A nanobody against Uncinocarpus reesii neutral protease 2 homolog UREG_02006

A phenylalanine in a surface loop was the landmark of this site on the target, the neutral protease 2 homolog UREG_02006 from Uncinocarpus reesii. All structures and binding effects described here came from computer prediction, not from experiment.

Target sequence: TRIDGNSCRGNYGQLLSRALQGCSSYAGRAAQAASNGDAQKFQEYFKTNSPQVRQSVAARFQAIVQECSSASNGKTTYLCEDRFRFCQPGLIAYTIPTQSVVANCPSYWKLPPVVNRGLEPDHGYVVVHEFTHATSIFSPGTEDHGYGYEECRRLNAQQSLSNADNYSLFAAAVSRGA

Starting nanobody: QVQLVESGGGVVQPGRSLRLSCAASGFTGEILLMGWYRQAPGKQRELVARINLILDEINYADSVKGRFTISRDNSKNTMYLQMNSLKPEDTAVYYCAALAYANKWGLREYWGQGTQVTVSS

This is the structural model for those sequences.
Amino acid sequence: TRIDGNSCRGNYGQLLSRALQGCSSYAGRAAQAASNGDAQKFQEYFKTNSPQVRQSVAARFQAIVQECSSASNGKTTYLCEDRFRFCQPGLIAYTIPTQSVVANCPSYWKLPPVVNRGLEPDHGYVVVHEFTHATSIFSPGTEDHGYGYEECRRLNAQQSLSNADNYSLFAAAVSRGA
Amino acid sequence: QVQLVESGGGVVQPGRSLRLSCAASGFTGEILLMGWYRQAPGKQRELVARINLILDEINYADSVKGRFTISRDNSKNTMYLQMNSLKPEDTAVYYCAALAYANKWGLREYWGQGTQVTVSS
Repeated sequence: TRIDGNSCRGNYGQLLSRALQGCSSYAGRAAQAASNGDAQKFQEYFKTNSPQVRQSVAARFQAIVQECSSASNGKTTYLCEDRFRFCQPGLIAYTIPTQSVVANCPSYWKLPPVVNRGLEPDHGYVVVHEFTHATSIFSPGTEDHGYGYEECRRLNAQQSLSNADNYSLFAAAVSRGA
Repeated sequence: QVQLVESGGGVVQPGRSLRLSCAASGFTGEILLMGWYRQAPGKQRELVARINLILDEINYADSVKGRFTISRDNSKNTMYLQMNSLKPEDTAVYYCAALAYANKWGLREYWGQGTQVTVSS
């Protein structure tokens, strides 16, 4: 992803660079787990073990790995502030899917940079989540049908495949041993 | 339920004008962006014009600058695209799109069904 030099100066730029490393690790491990990992863990988050669904999920995570490590060759622009003024209380970040723009809201910077256990969001988790929305990374982009483990568990297989937080929760679970 | 309905397409001669309308209804969350996209046969869908409804900022594709004008009415329920000095290259299906809150935390893109614009002599 292309880090925006104007909004990502100083500490924000350093934190985002670390978040992109975390994103690459999350998505890389999730891609392997979707392809070759435990079927019961995959079904927990995606409600099916269809080989076609497993391959599709793995391909999306692989595309996210590429974007998280792409630097100036990336397909997205990542803003460290709310250039479009879309943030509202509680919104962590947003993606404009067809314009390949991701922006962090003030609430993003209040999250921990790294979480080592459980399913709580950290900076890299949110990057994985937002990159599932970007159609330039992988099409079709995801939507937001639900957030957090409890809501995502209630989604059916079709909803889960198109829900951003199912991907980021799966990636967190895989990486953190949850 | 959310709907975007385009109208105003048709067949016109080069140099003529058309005005497209997009009627928006059923939104429960705030609309943040509205815009027009077009897709010509064998080409990818491309942005034509957009308006950021929070900043009142308008952007146009280079190929339509000075010829097309995006606007809204006072009710903010209808968006327009005034297309002047039409060229054969403007022939495409034109889609209205909106980015809006779908629930308390999520943004969603909504698309109309499209309206055909054909510019030919």

Numbering runs sequentially along each chain, not by an antibody scheme. The phenylalanine, target F86, was initially surrounded by all three of the nanobody's binding loops: L32 and L33 of CDR1, N52 and I54 of CDR2, and L99 of CDR3. The binder's framework met target T98 and Q99, while CDR3 extended to target Y147. Each mutant introduced swaps into the incumbent, the best nanobody up to that point.

1. E30→I/I58→T replaced a CDR1 glutamate that hydrogen-bonded to target Q88 and a CDR2 isoleucine with no lasting target contact. Predicted affinity was much higher, and the mutant became the incumbent. I30 only grazed target Q88, and framework Y37 gained packing on target T98, although binder R50, W105 and R108 gave up contacts. The glutamate's hydrogen bond was evidently dispensable, but the contacts did not explain so large a gain.

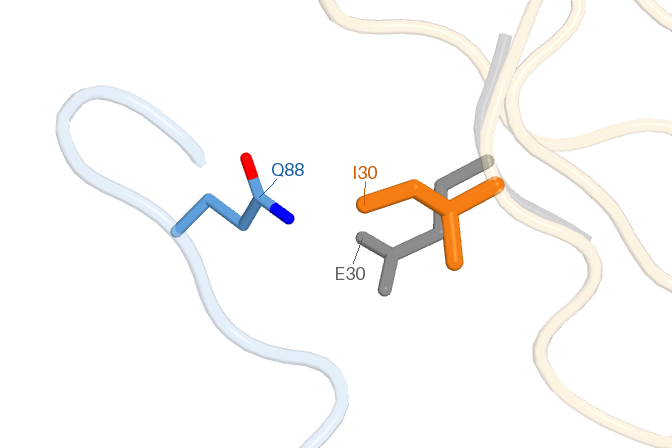
E30→I beside target Q88, with the old side chain gray, the new one orange and the target blue. In every panel, a dashed line is a polar contact in that particular model; the description keeps to bonds found in a majority of the models.

2. I54→L/E109→Y altered a CDR2 contact with target F86 and a CDR3 glutamate that lay against target P97 and T98, hydrogen-bonding to the latter. The pair gave much lower predicted affinity. The nanobody adopted a different pose, with L54 on target F86 and I96, and Y109 at target E143. A bulky ring may have been unable to replace the carboxylate beside target T98.

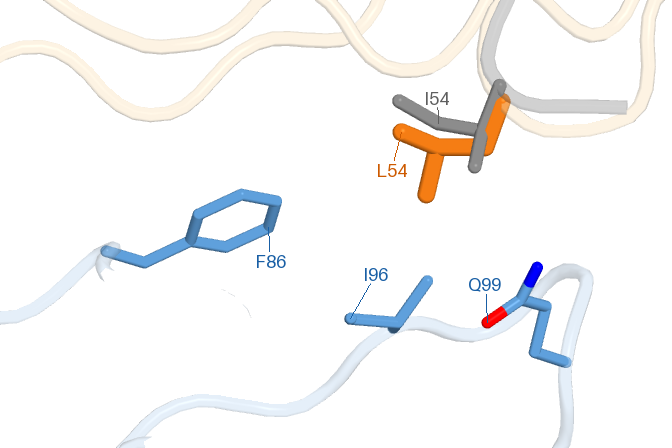
I54→L with target F86, I96 and Q99, the old binder superimposed on the new pose.

3. In M34→E/N52→F, the CDR1 methionine had no regular target partner, whereas the CDR2 asparagine bonded to the backbone of target F84 and touched target F86. Predicted affinity came out far lower, and no reliable pose emerged. Phenylalanine cannot supply that side-chain hydrogen bond, and position 34 usually faces the nanobody's core, where a charge could disturb the fold.

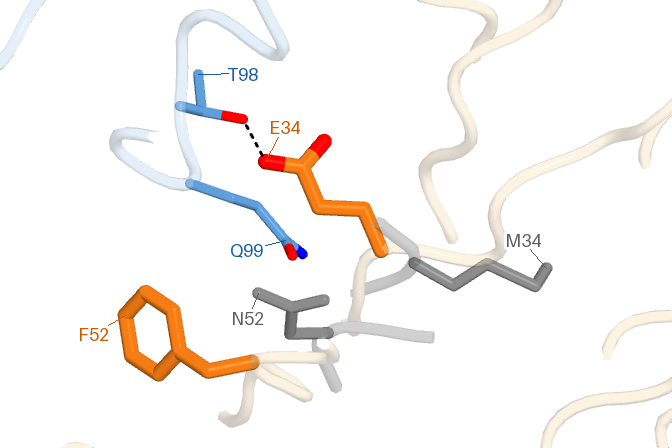
N52→F and M34→E with target T98 and Q99, the old binder overlaid on the new pose.

4. T58→I/L99→A restored isoleucine at a noncontacting position and shortened the CDR3 leucine resting on target F86 and I96. The result was much lower predicted affinity, with the binder's placement uncertain. Since the starting design had docked with I58, the likelier cause was a hydrophobic gap that alanine was too small to fill.

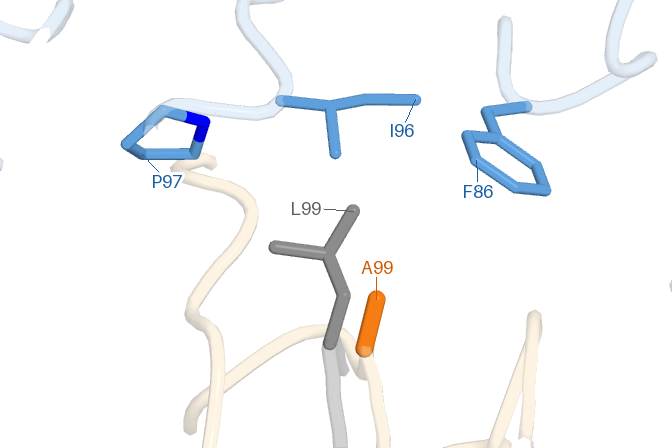
L99→A with target F86, I96 and P97.

5. T58→I/A102→L/W105→R/G106→S mainly changed CDR3. The tryptophan had covered target P89, G90 and Y147, the glycine had skimmed target D144 and Y147, and the other two made no consistent contact. Predicted affinity was lower. R105 lay on target Y147, bonded to it through the backbone and formed a salt bridge with target E151. S106 settled against target D144 and Y147, and L102 brushed that aspartate. Meanwhile framework Y37 lost target T98 and framework L47 lost target Q99, which may have outweighed the additions.

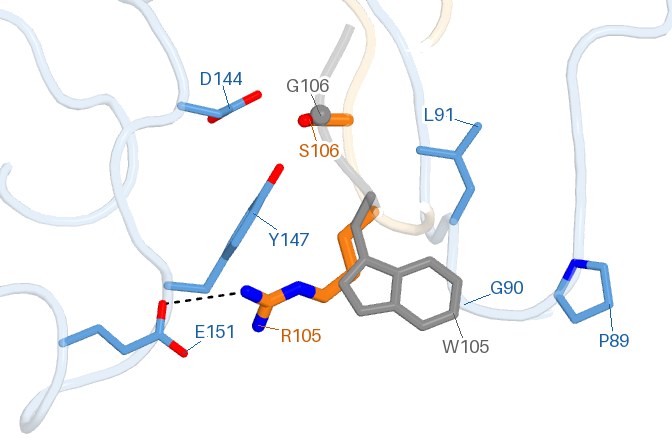
W105→R and G106→S with target P89, G90, L91, D144, Y147 and E151.

6. I54→V/K104→L/W105→R/G106→S repeated the last two swaps, trimmed the isoleucine on target F86 and replaced a CDR3 lysine that lacked a stable partner. Predicted affinity edged slightly higher, so all four were carried forward. V54 still touched target F86, the L104 backbone bonded to target Q88, and R105 and S106 made the same contacts as in mutant 5. This time the framework contacts survived, suggesting that the accompanying swaps decided whether the remodelled loop fitted.

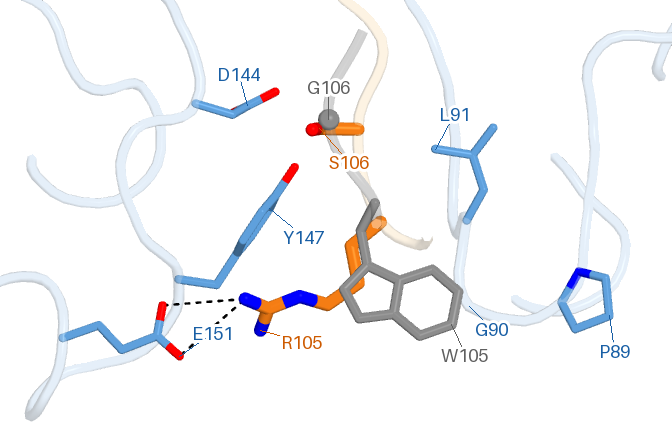
W105→R and G106→S among target P89, G90, L91, D144, Y147 and E151.

7. I30→P/T58→I changed CDR1 and CDR2 residues that had no persistent contact with the target. With higher predicted affinity, this mutant took over as the incumbent. Neither new residue engaged the target, so the contacts offered no explanation. Proline restricts the backbone and might have steadied CDR1, though its effect was not separated from the return of I58.

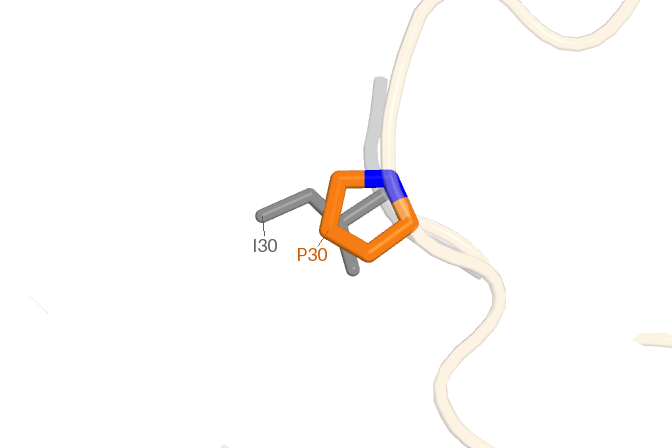
I30→P, with no target residue near enough to draw.

8. N52→Y/L104→V replaced the asparagine that held the target F84 backbone and touched target F86, along with the leucine whose backbone bonded to target Q88. Predicted affinity dropped much lower. V104 kept its bond, as a main-chain contact can. Y52 reached target F84 and Q99 but lost the asparagine's backbone bond, and binder L33 left target F86 and I96. The larger ring probably crowded this cluster.

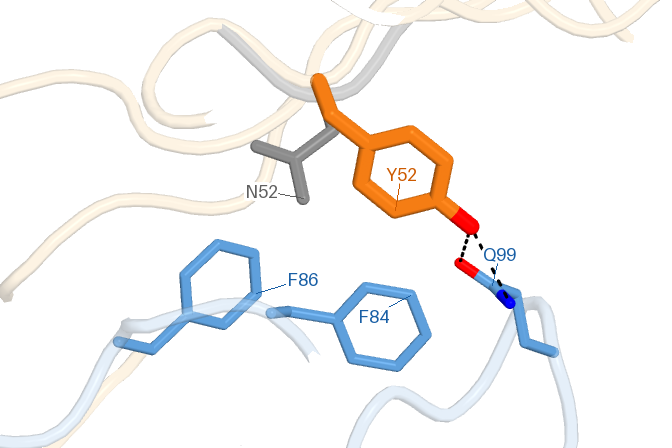
N52→Y with target F84, F86 and Q99.

9. R105→V/R108→Y removed two CDR3 arginines, the first lying on target G90 and Y147 and pairing with target E151, the second scarcely reaching target E143. Much lower predicted affinity followed. Y108 packed against target E143, but V105 retained only target Y147, and binder L33 again lost target F86 and I96. Added aromatic packing apparently could not compensate for the missing salt bridge and the loosened center.

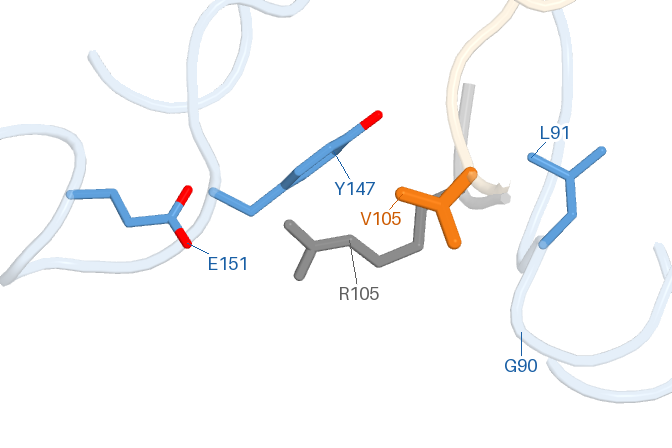
R105→V with target G90, L91, Y147 and E151.

10. R50→I/V54→G/Y101→T/S106→I spanned CDR2 and CDR3. R50 had touched target F84 and bonded to target Q99, while V54 met target F86. Y101 had bonded to the target F86 backbone and leaned on target Q88, and S106 met target D144. Predicted affinity was far lower, and the complex could not be modelled with confidence. Shrinking three side chains around the target's phenylalanine loop plausibly removed both packing and hydrogen bonds.

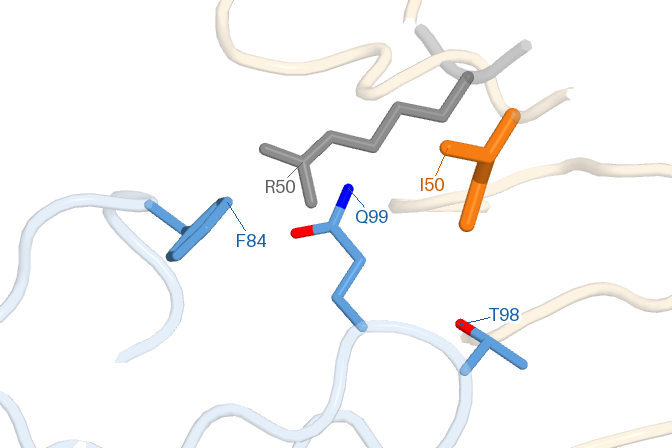
R50→I with target F84, T98 and Q99.

11. L55→K/Y101→W/L104→N/R105→T changed the CDR2 leucine on target F84 and R85, plus the CDR3 residues bonded to target F86, Q88 and E151, respectively. This mutant had much lower predicted affinity. K55 kept the packing and added a bond to the target R83 backbone. W101 lay on target Q88 and L91 without tyrosine's hydrogen bond, N104 hardly reached target Q88, and T105 held target Y147 but made no salt bridge. The lost polar contacts of CDR3 probably mattered more than the gain in CDR2.

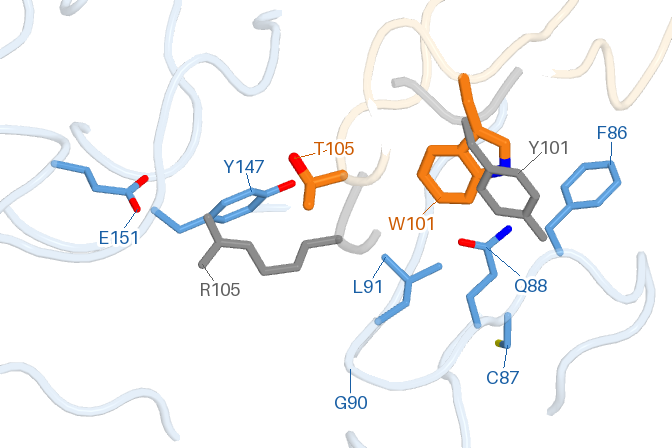
R105→T and Y101→W with target F86, Q88, L91, Y147, E151 and their neighbors.

12. L33→Y/R105→Y put tyrosines in place of the CDR1 leucine on target F86 and I96 and the arginine paired with target E151. Predicted affinity was much lower than the incumbent's. Y33 bonded to target Q99 instead of covering the hydrophobic pair, and framework packing on target T98 and Q99 was lost. Y105 kept target G90 and Y147 without the salt bridge. As tryptophan had served reasonably at binder position 105, the swap at 33 seemed the stronger suspect.

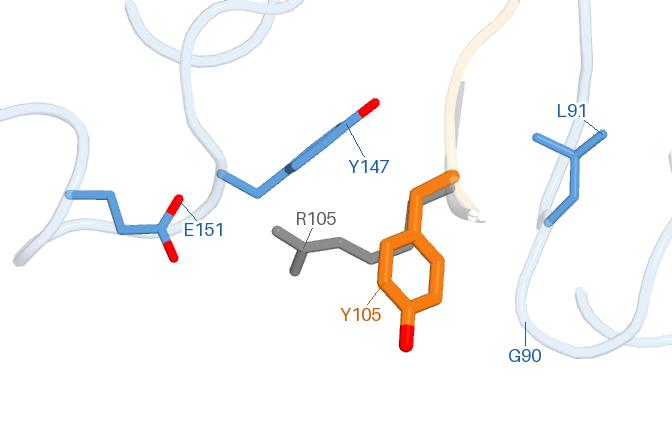
R105→Y with target G90, L91, Y147 and E151.

13. A102→L/L104→E enlarged a noncontacting CDR3 alanine and placed a charge on the residue whose backbone bonded to target Q88. Together they left predicted affinity lower. E104 preserved the bond and L102 only grazed target D144. Binder R50, Y101 and L107 gained packing, but L33 came off target F86 and I96, so a change in CDR3 shape may have spread to the center.

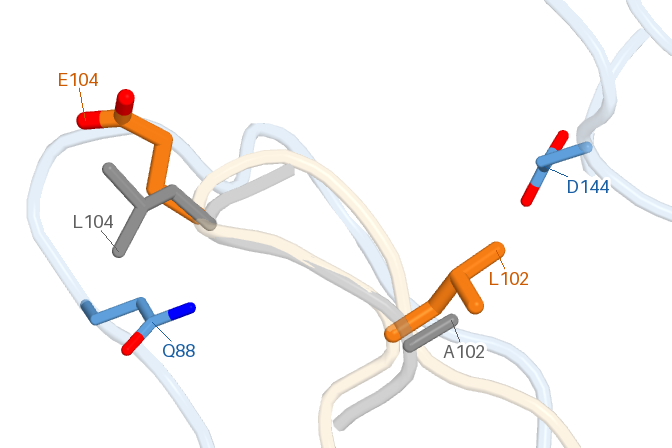
L104→E and A102→L with target Q88 and D144.

14. L32→M/L33→H/L99→V/E109→I exchanged three leucines on target F86, the latter two also on target I96, and the glutamate bonded to target T98. Predicted affinity fell far lower, with no dependable binding arrangement. The swaps probably spoiled the hydrophobic fit while removing a polar anchor, although none could be blamed individually.

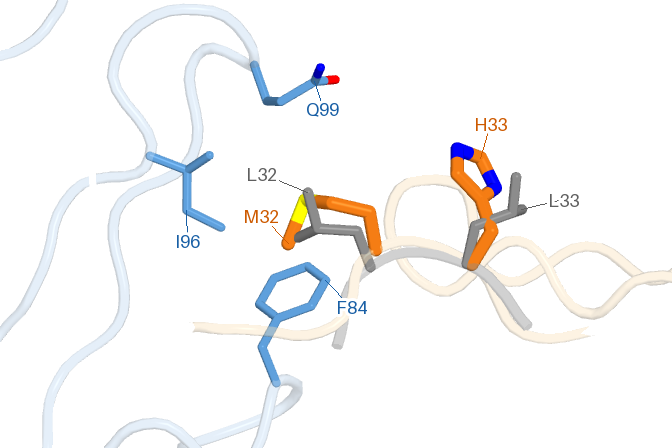
L32→M and L33→H with target F84, I96 and Q99, the old binder superimposed on the new pose.

15. V54→W/Y101→I involved the valine against target F86 and the tyrosine that bonded to that residue's backbone and rested on target Q88. Here predicted affinity was much lower, and the pose remained unresolved. Tryptophan may have been too large for a space that accepted valine or isoleucine, and I101 had no hydroxyl to offer the target backbone.

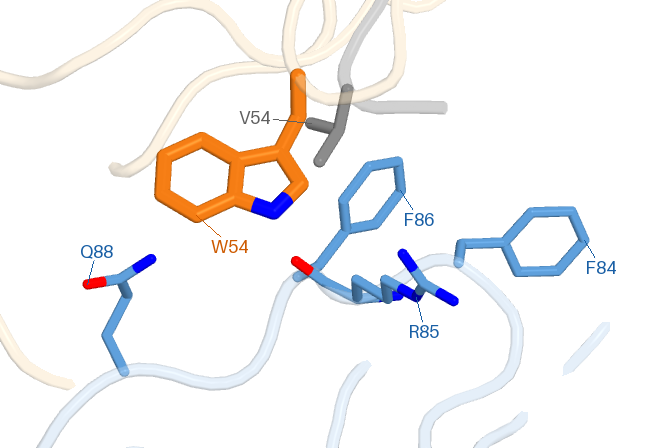
V54→W with target F84, R85, F86 and Q88.

16. G29→S/L53→N/A100→S/A102→L ranged over all three CDRs, at positions without sustained target contact. Predicted affinity proved much lower. Of the new residues only L102 reached the target, lightly, at D144. Binder R50 shifted its packing from target F84 to Q99 and Y101 gained packing on target F86, while binder L47 and L107 lost contacts. These shifts did not readily explain the size of the drop; altered loop conformations were one possibility.

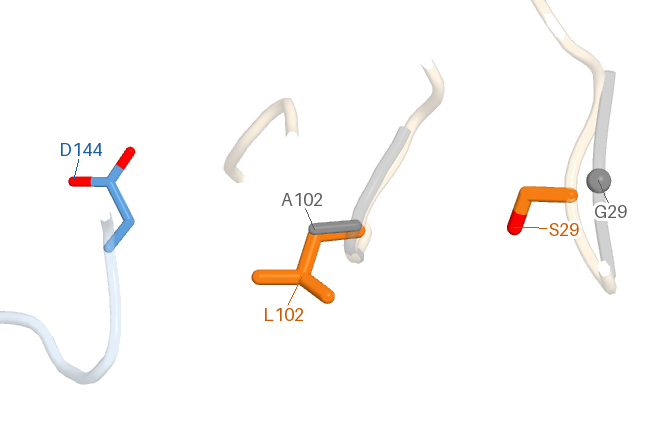
A102→L and G29→S with target D144.

The best design was mutant 7, whose interface was confidently modelled and whose predicted affinity was much higher than the starting nanobody's. It carried E30→P/I54→V/K104→L/W105→R/G106→S, with position 58 back at isoleucine.

Final nanobody: QVQLVESGGGVVQPGRSLRLSCAASGFTGPILLMGWYRQAPGKQRELVARINLVLDEINYADSVKGRFTISRDNSKNTMYLQMNSLKPEDTAVYYCAALAYANLRSLREYWGQGTQVTVSS

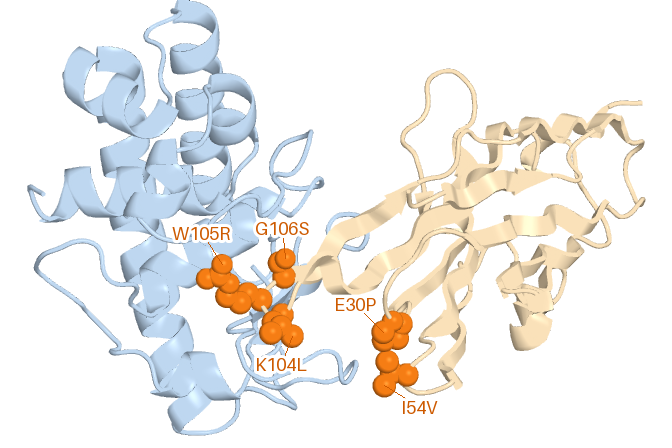
The final complex, with the target pale blue, the binder pale orange and side chains that differ from the start as orange spheres.

The predictions favored a binder that enclosed target F86 with moderately sized aliphatic side chains, L32, L33, V54, L99 and L107, with L33 and L99 also covering target I96 and L55 lying on target F84 and R85. Around that center they favored well-placed polar groups: binder N52 and Y101 bonding to the target loop's backbone, and binder Y37, R50 and E109 holding target T98 and Q99, backed by framework L47 and W111. At the edge, binder R105 and S106 suited target Y147, E151 and D144, though the gain was slight and depended on other swaps. Both clearer gains included a nonpolar replacement at binder position 30, each time alongside a swap at 58.

Because swaps always came in groups, the warnings apply to combinations. The predictions disfavored mutants with aromatic rings at binder positions 33, 52 or 54, a shortened L99, a replaced Y101 or E109, or leucine at 102, as well as those that gave up R105 once it was in place. New contacts at the rim did not rescue predicted affinity in any mutant where binder L33 had left target F86 and I96.